Biochemist: The target is an SDR family oxidoreductase, and the binder is a 72-residue minibinder.

Target sequence: MNKTIGILGCGWLGFPLAQRLVAEGYTVKGTTTSASKMQDLQDEGITPFQISLSENGIHGPINEFLAGLETLIINVPPGLRSNPSESYVRKMEHLLEALTTSDVSHVLFVSSTSVYGNADGELTEDAPLMPNTESGRQLAACENLFRNSKAFAVTIIRFGGLIGPDRHPVTMLSGREGLNNGHHPINLIHLEDCIHMIWTILNNSYWGETFNGVYPHHPEKQIYYFEEAQKRGLPAPSYQREPSSNSGKLVRSTNFLNKGHSFTTSVVS

Starting binder: MDFEFDEDLWDELQGESAPEIADVLFQYIVDAYDADDEDFYDDFKYAASLAESDDAEGLLEFFKSEFGGSFR

Structure prediction before any mutation:
């Protein structure tokens, strides 16, 4: 039985995901762009590969990484910060070429609710994509790129804002004044539920599907972030009193819940 | 969408200090992502690092790259 999983991008989400999959009995290959992190992967029982994607090609042993994988999890953000003119779509096209000549039969593409852009109201996985940032546009394009492949079955997961034990947006918002859209709902998900959802998809073989990954509690931003700041002893952010012209997006994790699964880790601290 | 707002703001930011550009960019990051993008934290930290290094040109480039695609 082939239970070998590849994780392209063993970063903040990818590394603890890899640890969980090893603990569940998977053989895990994982990538990092950093030579110094290779030993960290090895120490956790993850077979390490130093691989980086560029718009001109793939650097590192991509064919050795893909060899023997049944499933590839793609967890690589667009990376526009360090190379703002570099095309994420071109990076993913190079990856797709390598995948097409491999035996990989399942792909899980980690996307983002940013593909919905400034859409208003309740959004299920069927909602039209209307990205309004370059990162969102390139993620949406890549969702389509992988869906159109005939070489493998693909599942898309669109995570909301990621929080975890050492990461919360309130630390960036603290003390800021005049913020917009205080009446908009939050759309967040805890790291543990990201891992839970991915493991659930793998364990139940949910291929060819699309999942929103957002915790199903959506307090208003201004209330939520005020309370989260208070709990941390941080200066609270303040929001403009005037309501925005819309209600904001409210992302529903409809497909995951309709399959009878639940979220386990509240976004309320 | 307010494409002309983005262009007018871009013109106003030419010549501003890195901290001033960063403050505007932070608001765009917060609004565009709603703290619901996997990259929100990293984008915010990147903009902050450019401001700390007084890199106004880097901030403007990132701003244009991420948000300027809506200019006509």

What is the site like?

Structural biologist: It spans strands, helices and loops of the target, mixing polar groups such as Ser114 and Thr133, nonpolar Pro169 and Met172, and basic Arg81, Arg167 and Lys221. All structures and outcomes here are computed, with no laboratory measurement behind them. Each variant is compared with the template, the best design so far.

Biochemist: Does Asp37→Ala, in the loop between binder helices 2 and 3, hurt binding?

Structural biologist: Yes, predicted binding falls. Asp37 rests against target Ser114, whereas the alanine variant cannot be placed reliably. The carboxylate may suit this polar spot.

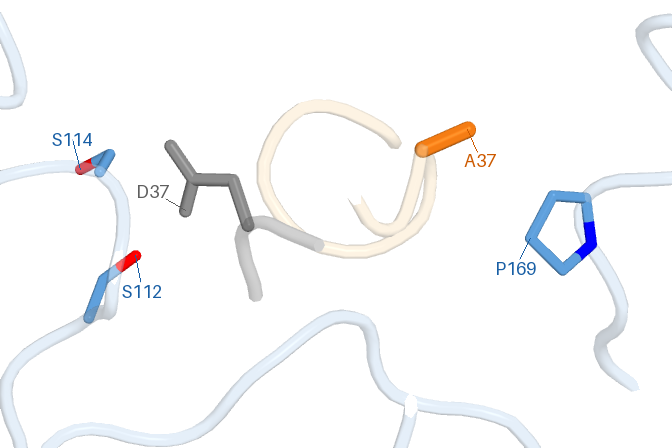
Asp37→Ala overlaid on the template's pose near target Ser112, Ser114 and Pro169, with the old side chain gray, the new one orange and target residues blue. Dashes in these pictures mark polar contacts in a single prediction; the text counts only contacts that most of the models share.

Biochemist: Is Phe26→Tyr, in helix 2, worth making?

Structural biologist: Not for binding; no change is expected. Either ring lies against target Arg176, and the hydroxyl finds no partner on the target.

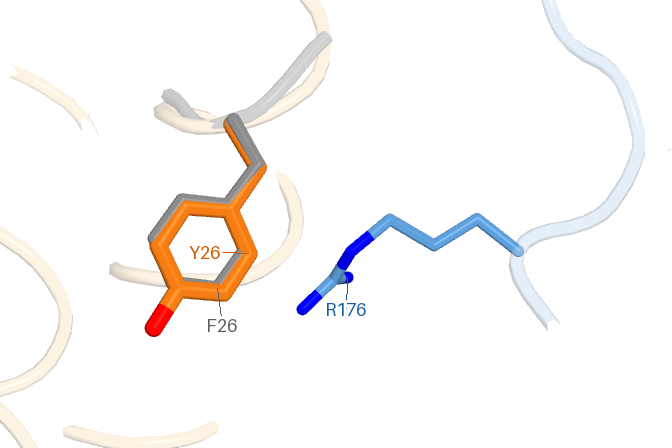
Phe26→Tyr beside target Arg176.

Biochemist: Is Phe26→Trp predicted to strengthen or weaken binding?

Structural biologist: Neither. Tryptophan also meets Arg176, which seems indifferent to ring size. Binder Glu38 gains a backbone hydrogen bond to target Arg167, while binder Phe40 and Asp42 lose hold of target Pro169 and Arg81, respectively.

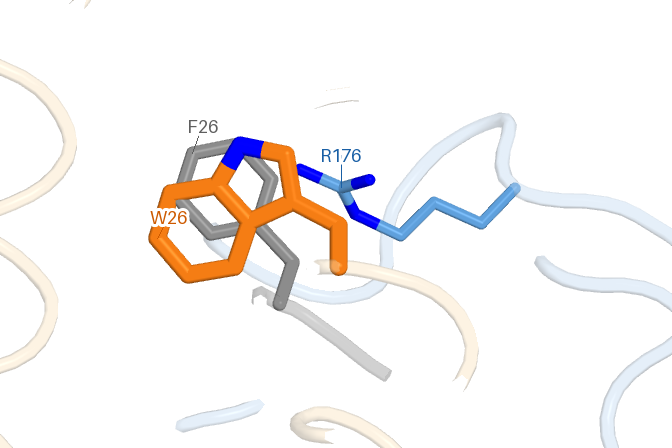
Phe26→Trp beside target Arg176.

Biochemist: Is Asp37→Thr a stronger binder than the template?

Structural biologist: No, it is predicted to be weaker. The fit against target Ser114 gives way to an uncertain pose, so a small polar side chain apparently cannot stand in for aspartate.

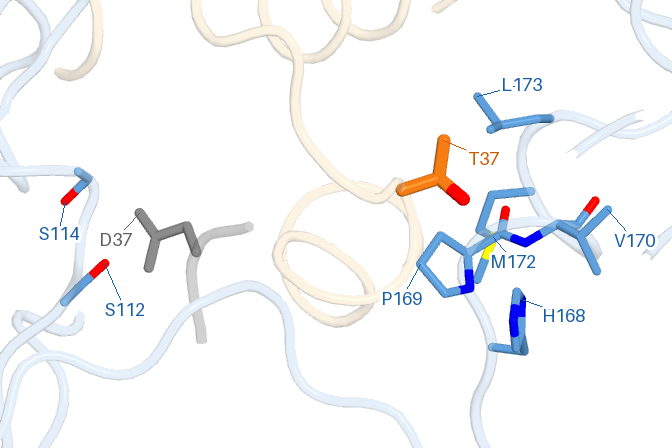
Asp37→Thr overlaid on the template's pose near target Ser112, Ser114 and Pro169.

Biochemist: Does Asp31→Gly + Ala32→Gln, in helix 2, hurt binding?

Structural biologist: No, predicted binding is essentially unchanged. Glycine gives up the hydrogen bond to target Asn180. Ala32 only grazes target Asn132 and Thr133, whereas Gln32 makes a backbone hydrogen bond to target Asn118. Binder Asp36 also picks up target Asn187's backbone and Leu188. Gains and losses may cancel.

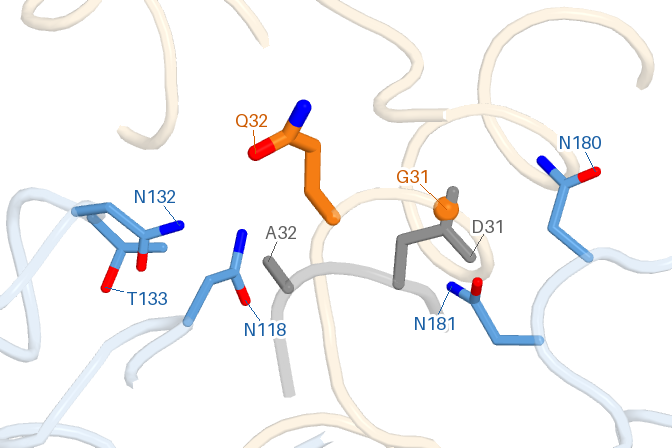
Asp31→Gly + Ala32→Gln near target Asn118, Asn132, Thr133 and Asn180.

Biochemist: What about Ser65→Ala, in helix 4? Worth it?

Structural biologist: Not for binding, which is expected to hold steady. Alanine still touches target Pro84 but cannot make serine's hydrogen bond to its backbone. The pose shifts, and binder Asp34 gains a backbone hydrogen bond to target Thr113. The hydroxyl looks dispensable.

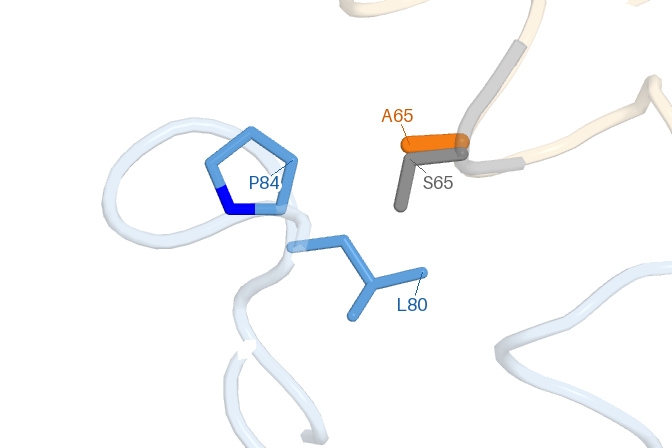
Ser65→Ala near target Leu80 and Pro84.

Biochemist: Should Phe40→Leu, in helix 3, strengthen or weaken binding?

Structural biologist: Neither; the prediction stays about level. Phenylalanine reaches target Pro169, while leucine makes no lasting contact, suggesting that this packing contributes little.

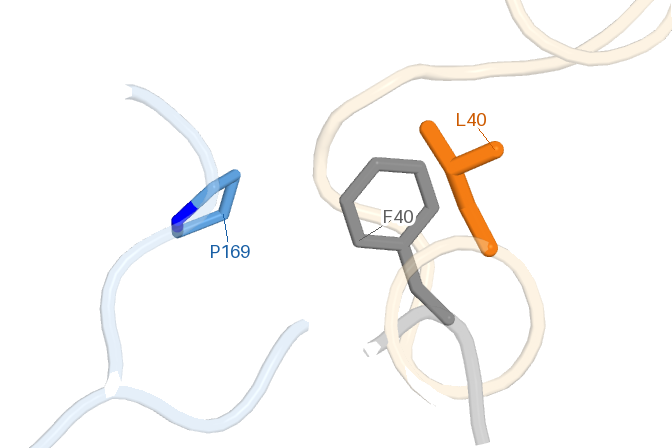
Phe40→Leu beside target Pro169.

Biochemist: Does neighboring Tyr41→Trp bind more strongly than the template?

Structural biologist: No, they are predicted to be equivalent. The larger ring keeps target Arg167 and Met172 and adds His168, but binder Phe40 leaves target Pro169. Either aromatic seems to serve.

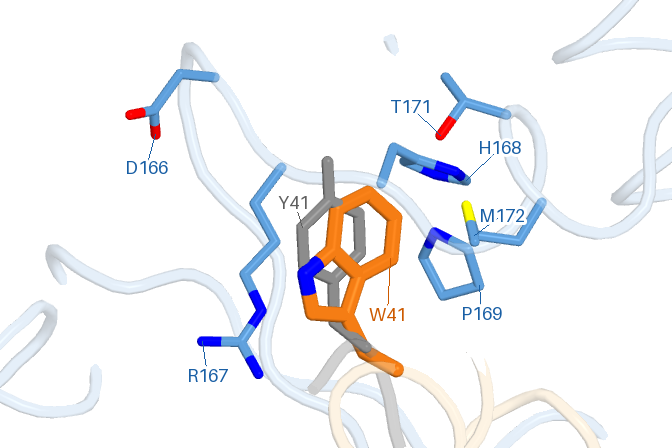
Tyr41→Trp near target Arg167, His168 and Met172.

Biochemist: Does Ala35→Met, back in the loop, hurt binding?

Structural biologist: Yes, predicted binding drops. Alanine's methyl sits against target Pro169, and methionine leaves the docking uncertain. There may be no room for a long side chain.

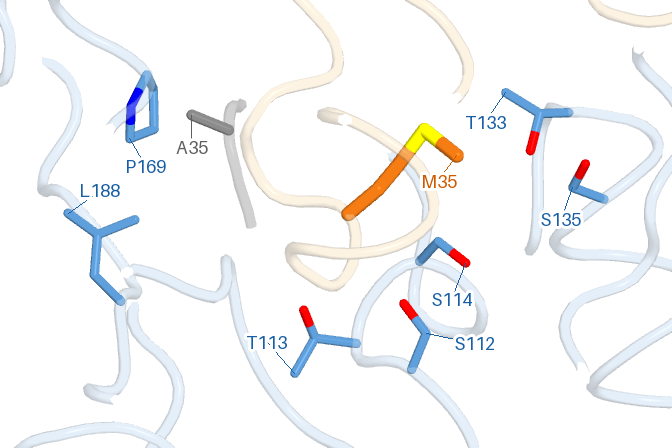
Ala35→Met overlaid on the template's pose near target Thr113, Ser114, Pro169 and Leu188.

Biochemist: Would Asp37→Glu be worthwhile?

Structural biologist: Probably not; binding is predicted to fall. The charge stays, yet the placement against target Ser114 again becomes unreliable. Taken with alanine and threonine, this suggests a need for both aspartate's charge and its short reach.

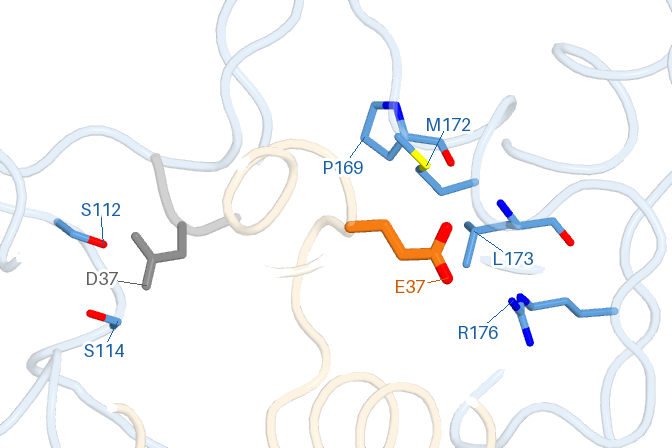
Asp37→Glu overlaid on the template's pose near target Ser112, Ser114 and Pro169.

Biochemist: Which way is Ala32→Leu predicted to move binding?

Structural biologist: Neither way. Alanine brushes target Asn132 and Thr133, and leucine merely brushes Asn118 and Thr133, though binder Glu38 gains a backbone hydrogen bond to target Arg167. This polar edge seems to offer leucine little to bury against.

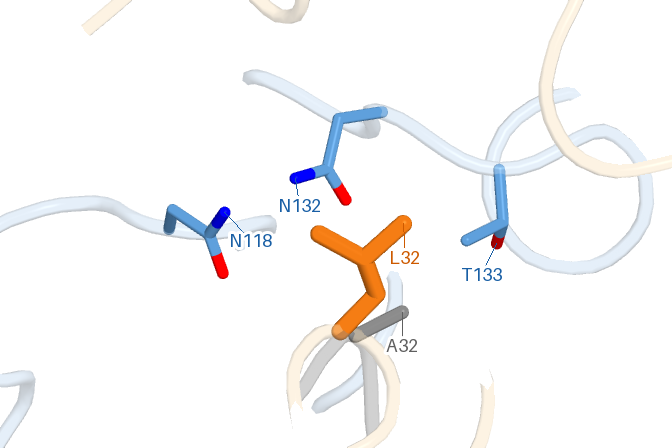
Ala32→Leu near target Asn118, Asn132 and Thr133.

Biochemist: Is Glu38→Lys + Ser65→Ala a stronger binder than the template?

Structural biologist: Yes, it is predicted to be stronger, and becomes the template. In the loop, Glu38 touches only target Leu162, whereas lysine also lies along Val110, Ser111, Ser112 and Phe159. Ala65 again keeps target Pro84 without the hydrogen bond. Binder Asp36 and Glu66 gain hydrogen bonds to target Asn187 and Thr133, respectively, and binder Phe62 meets target Leu80, although binder Asp42 loses its salt bridge to target Arg81. Since Ser65→Ala alone is neutral, lysine is the likely cause, perhaps because its long aliphatic stem fits against these strands.

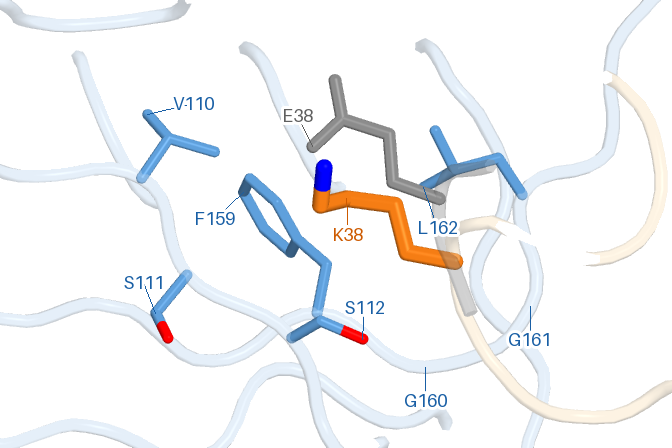
Glu38→Lys near target Val110, Ser111, Ser112, Phe159 and Leu162.

Biochemist: Does adding Glu66→Gln, in helix 4, hurt binding?

Structural biologist: No, it is predicted to help, and is carried forward. Glutamine keeps the hydrogen bonds to target Ser135 and the backbone pairing with target Glu134, and adds a hydrogen bond to Glu134's backbone. It stays against target Thr133 but loses the hydrogen bond there, along with packing on Leu80 and Ser135. An amide can donate hydrogen bonds, and removing a negative charge beside Glu134 may ease repulsion.

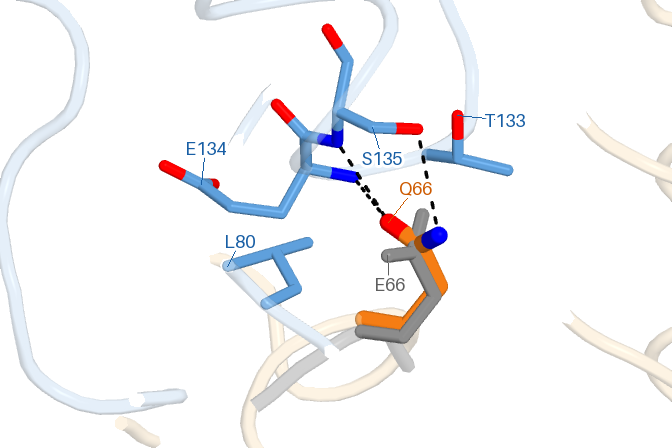
Glu66→Gln near target Leu80, Thr133, Glu134 and Ser135.

Biochemist: Is Asp39→Asn + Phe44→Leu, in helix 3, worth trying?

Structural biologist: Probably not; weaker binding is expected, so the template stands. Asp39 skims target Pro77, Pro78 and Arg81, and asparagine skims only Pro77. Leu44 keeps target Met172 but loses the ring's contact with Arg176. Binder Val30, Ala35 and Lys38 also part from target Leu173, Tyr225 and Val110, respectively. The lost charge, the lost ring or both could be responsible.

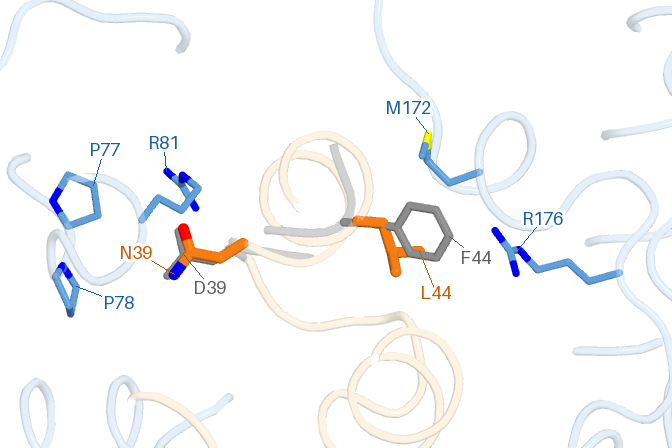
Asp39→Asn + Phe44→Leu near target Pro77, Arg81, Met172 and Arg176.

Biochemist: Is Asp39→Glu predicted to strengthen or weaken binding?

Structural biologist: To strengthen it, and the substitution is kept. Where aspartate hardly engages the target, glutamate hydrogen-bonds to Ser112 and Ser114, its extra methylene plausibly bringing the carboxylate within reach. Binder Phe3, Asp31 and Tyr33 gain contacts with target Asn132, Asn118 and Ser114, respectively, while binder Phe26, Ala35 and Lys38 lose theirs with target Arg176, Tyr225 and Val110.

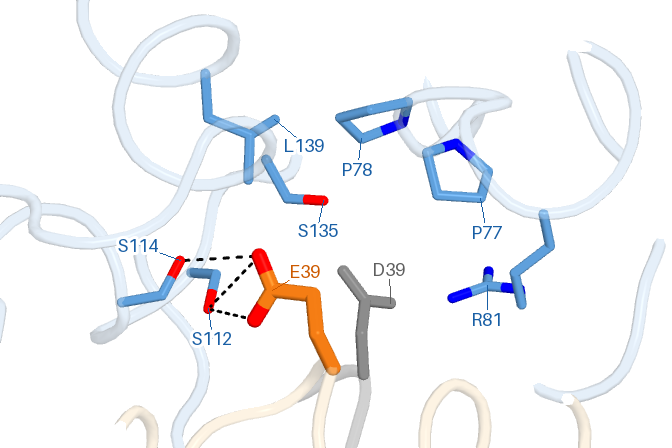
Asp39→Glu near target Pro77, Arg81, Ser112 and Ser114.

Biochemist: Which design comes out best?

Structural biologist: The one carrying Glu38→Lys + Asp39→Glu + Ser65→Ala + Glu66→Gln. Its predicted binding is far better than the starting design's, and its interface is modelled with confidence.

Final binder: MDFEFDEDLWDELQGESAPEIADVLFQYIVDAYDADDKEFYDDFKYAASLAESDDAEGLLEFFKAQFGGSFR

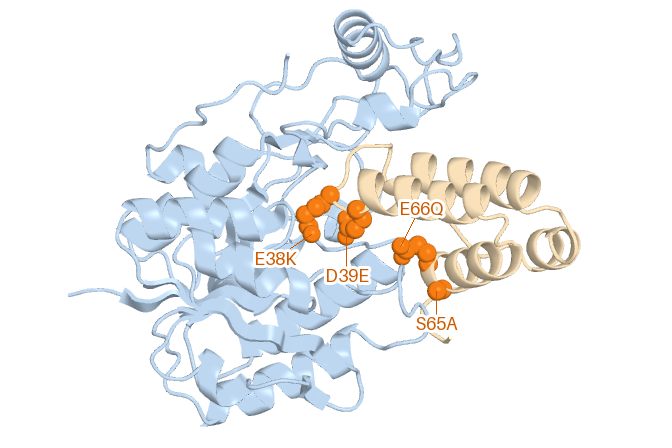
The final complex, with the target pale blue, the binder pale orange and side chains that differ from the start as orange spheres.

Biochemist: So what does this target want from a binder?

Structural biologist: The predictions favor a closely fitted segment from binder positions 35 to 39. Keep Ala35 small, and keep aspartate at 37, which in the final model hydrogen-bonds to target Thr113 and Ser114 and pairs with Lys249. They favor lysine at 38 against target Ser112 and Leu162, glutamate at 39 to reach the serine hydroxyls, and neutral glutamine at 66 beside target Glu134.

Around these, binder Asp34 and Asp36 pair with target Lys221, and binder Asp42 and Asp43 with target Arg167 and Arg81, though none of those acids is substituted here. The binder's aromatics at 40, 41 and 44 cover target Met172. Bigger side chains at binder positions 26, 32 and 41 bring no predicted gain. Avoid methionine at 35, alanine, threonine or glutamate at 37, and the combination of Asn39 with Leu44.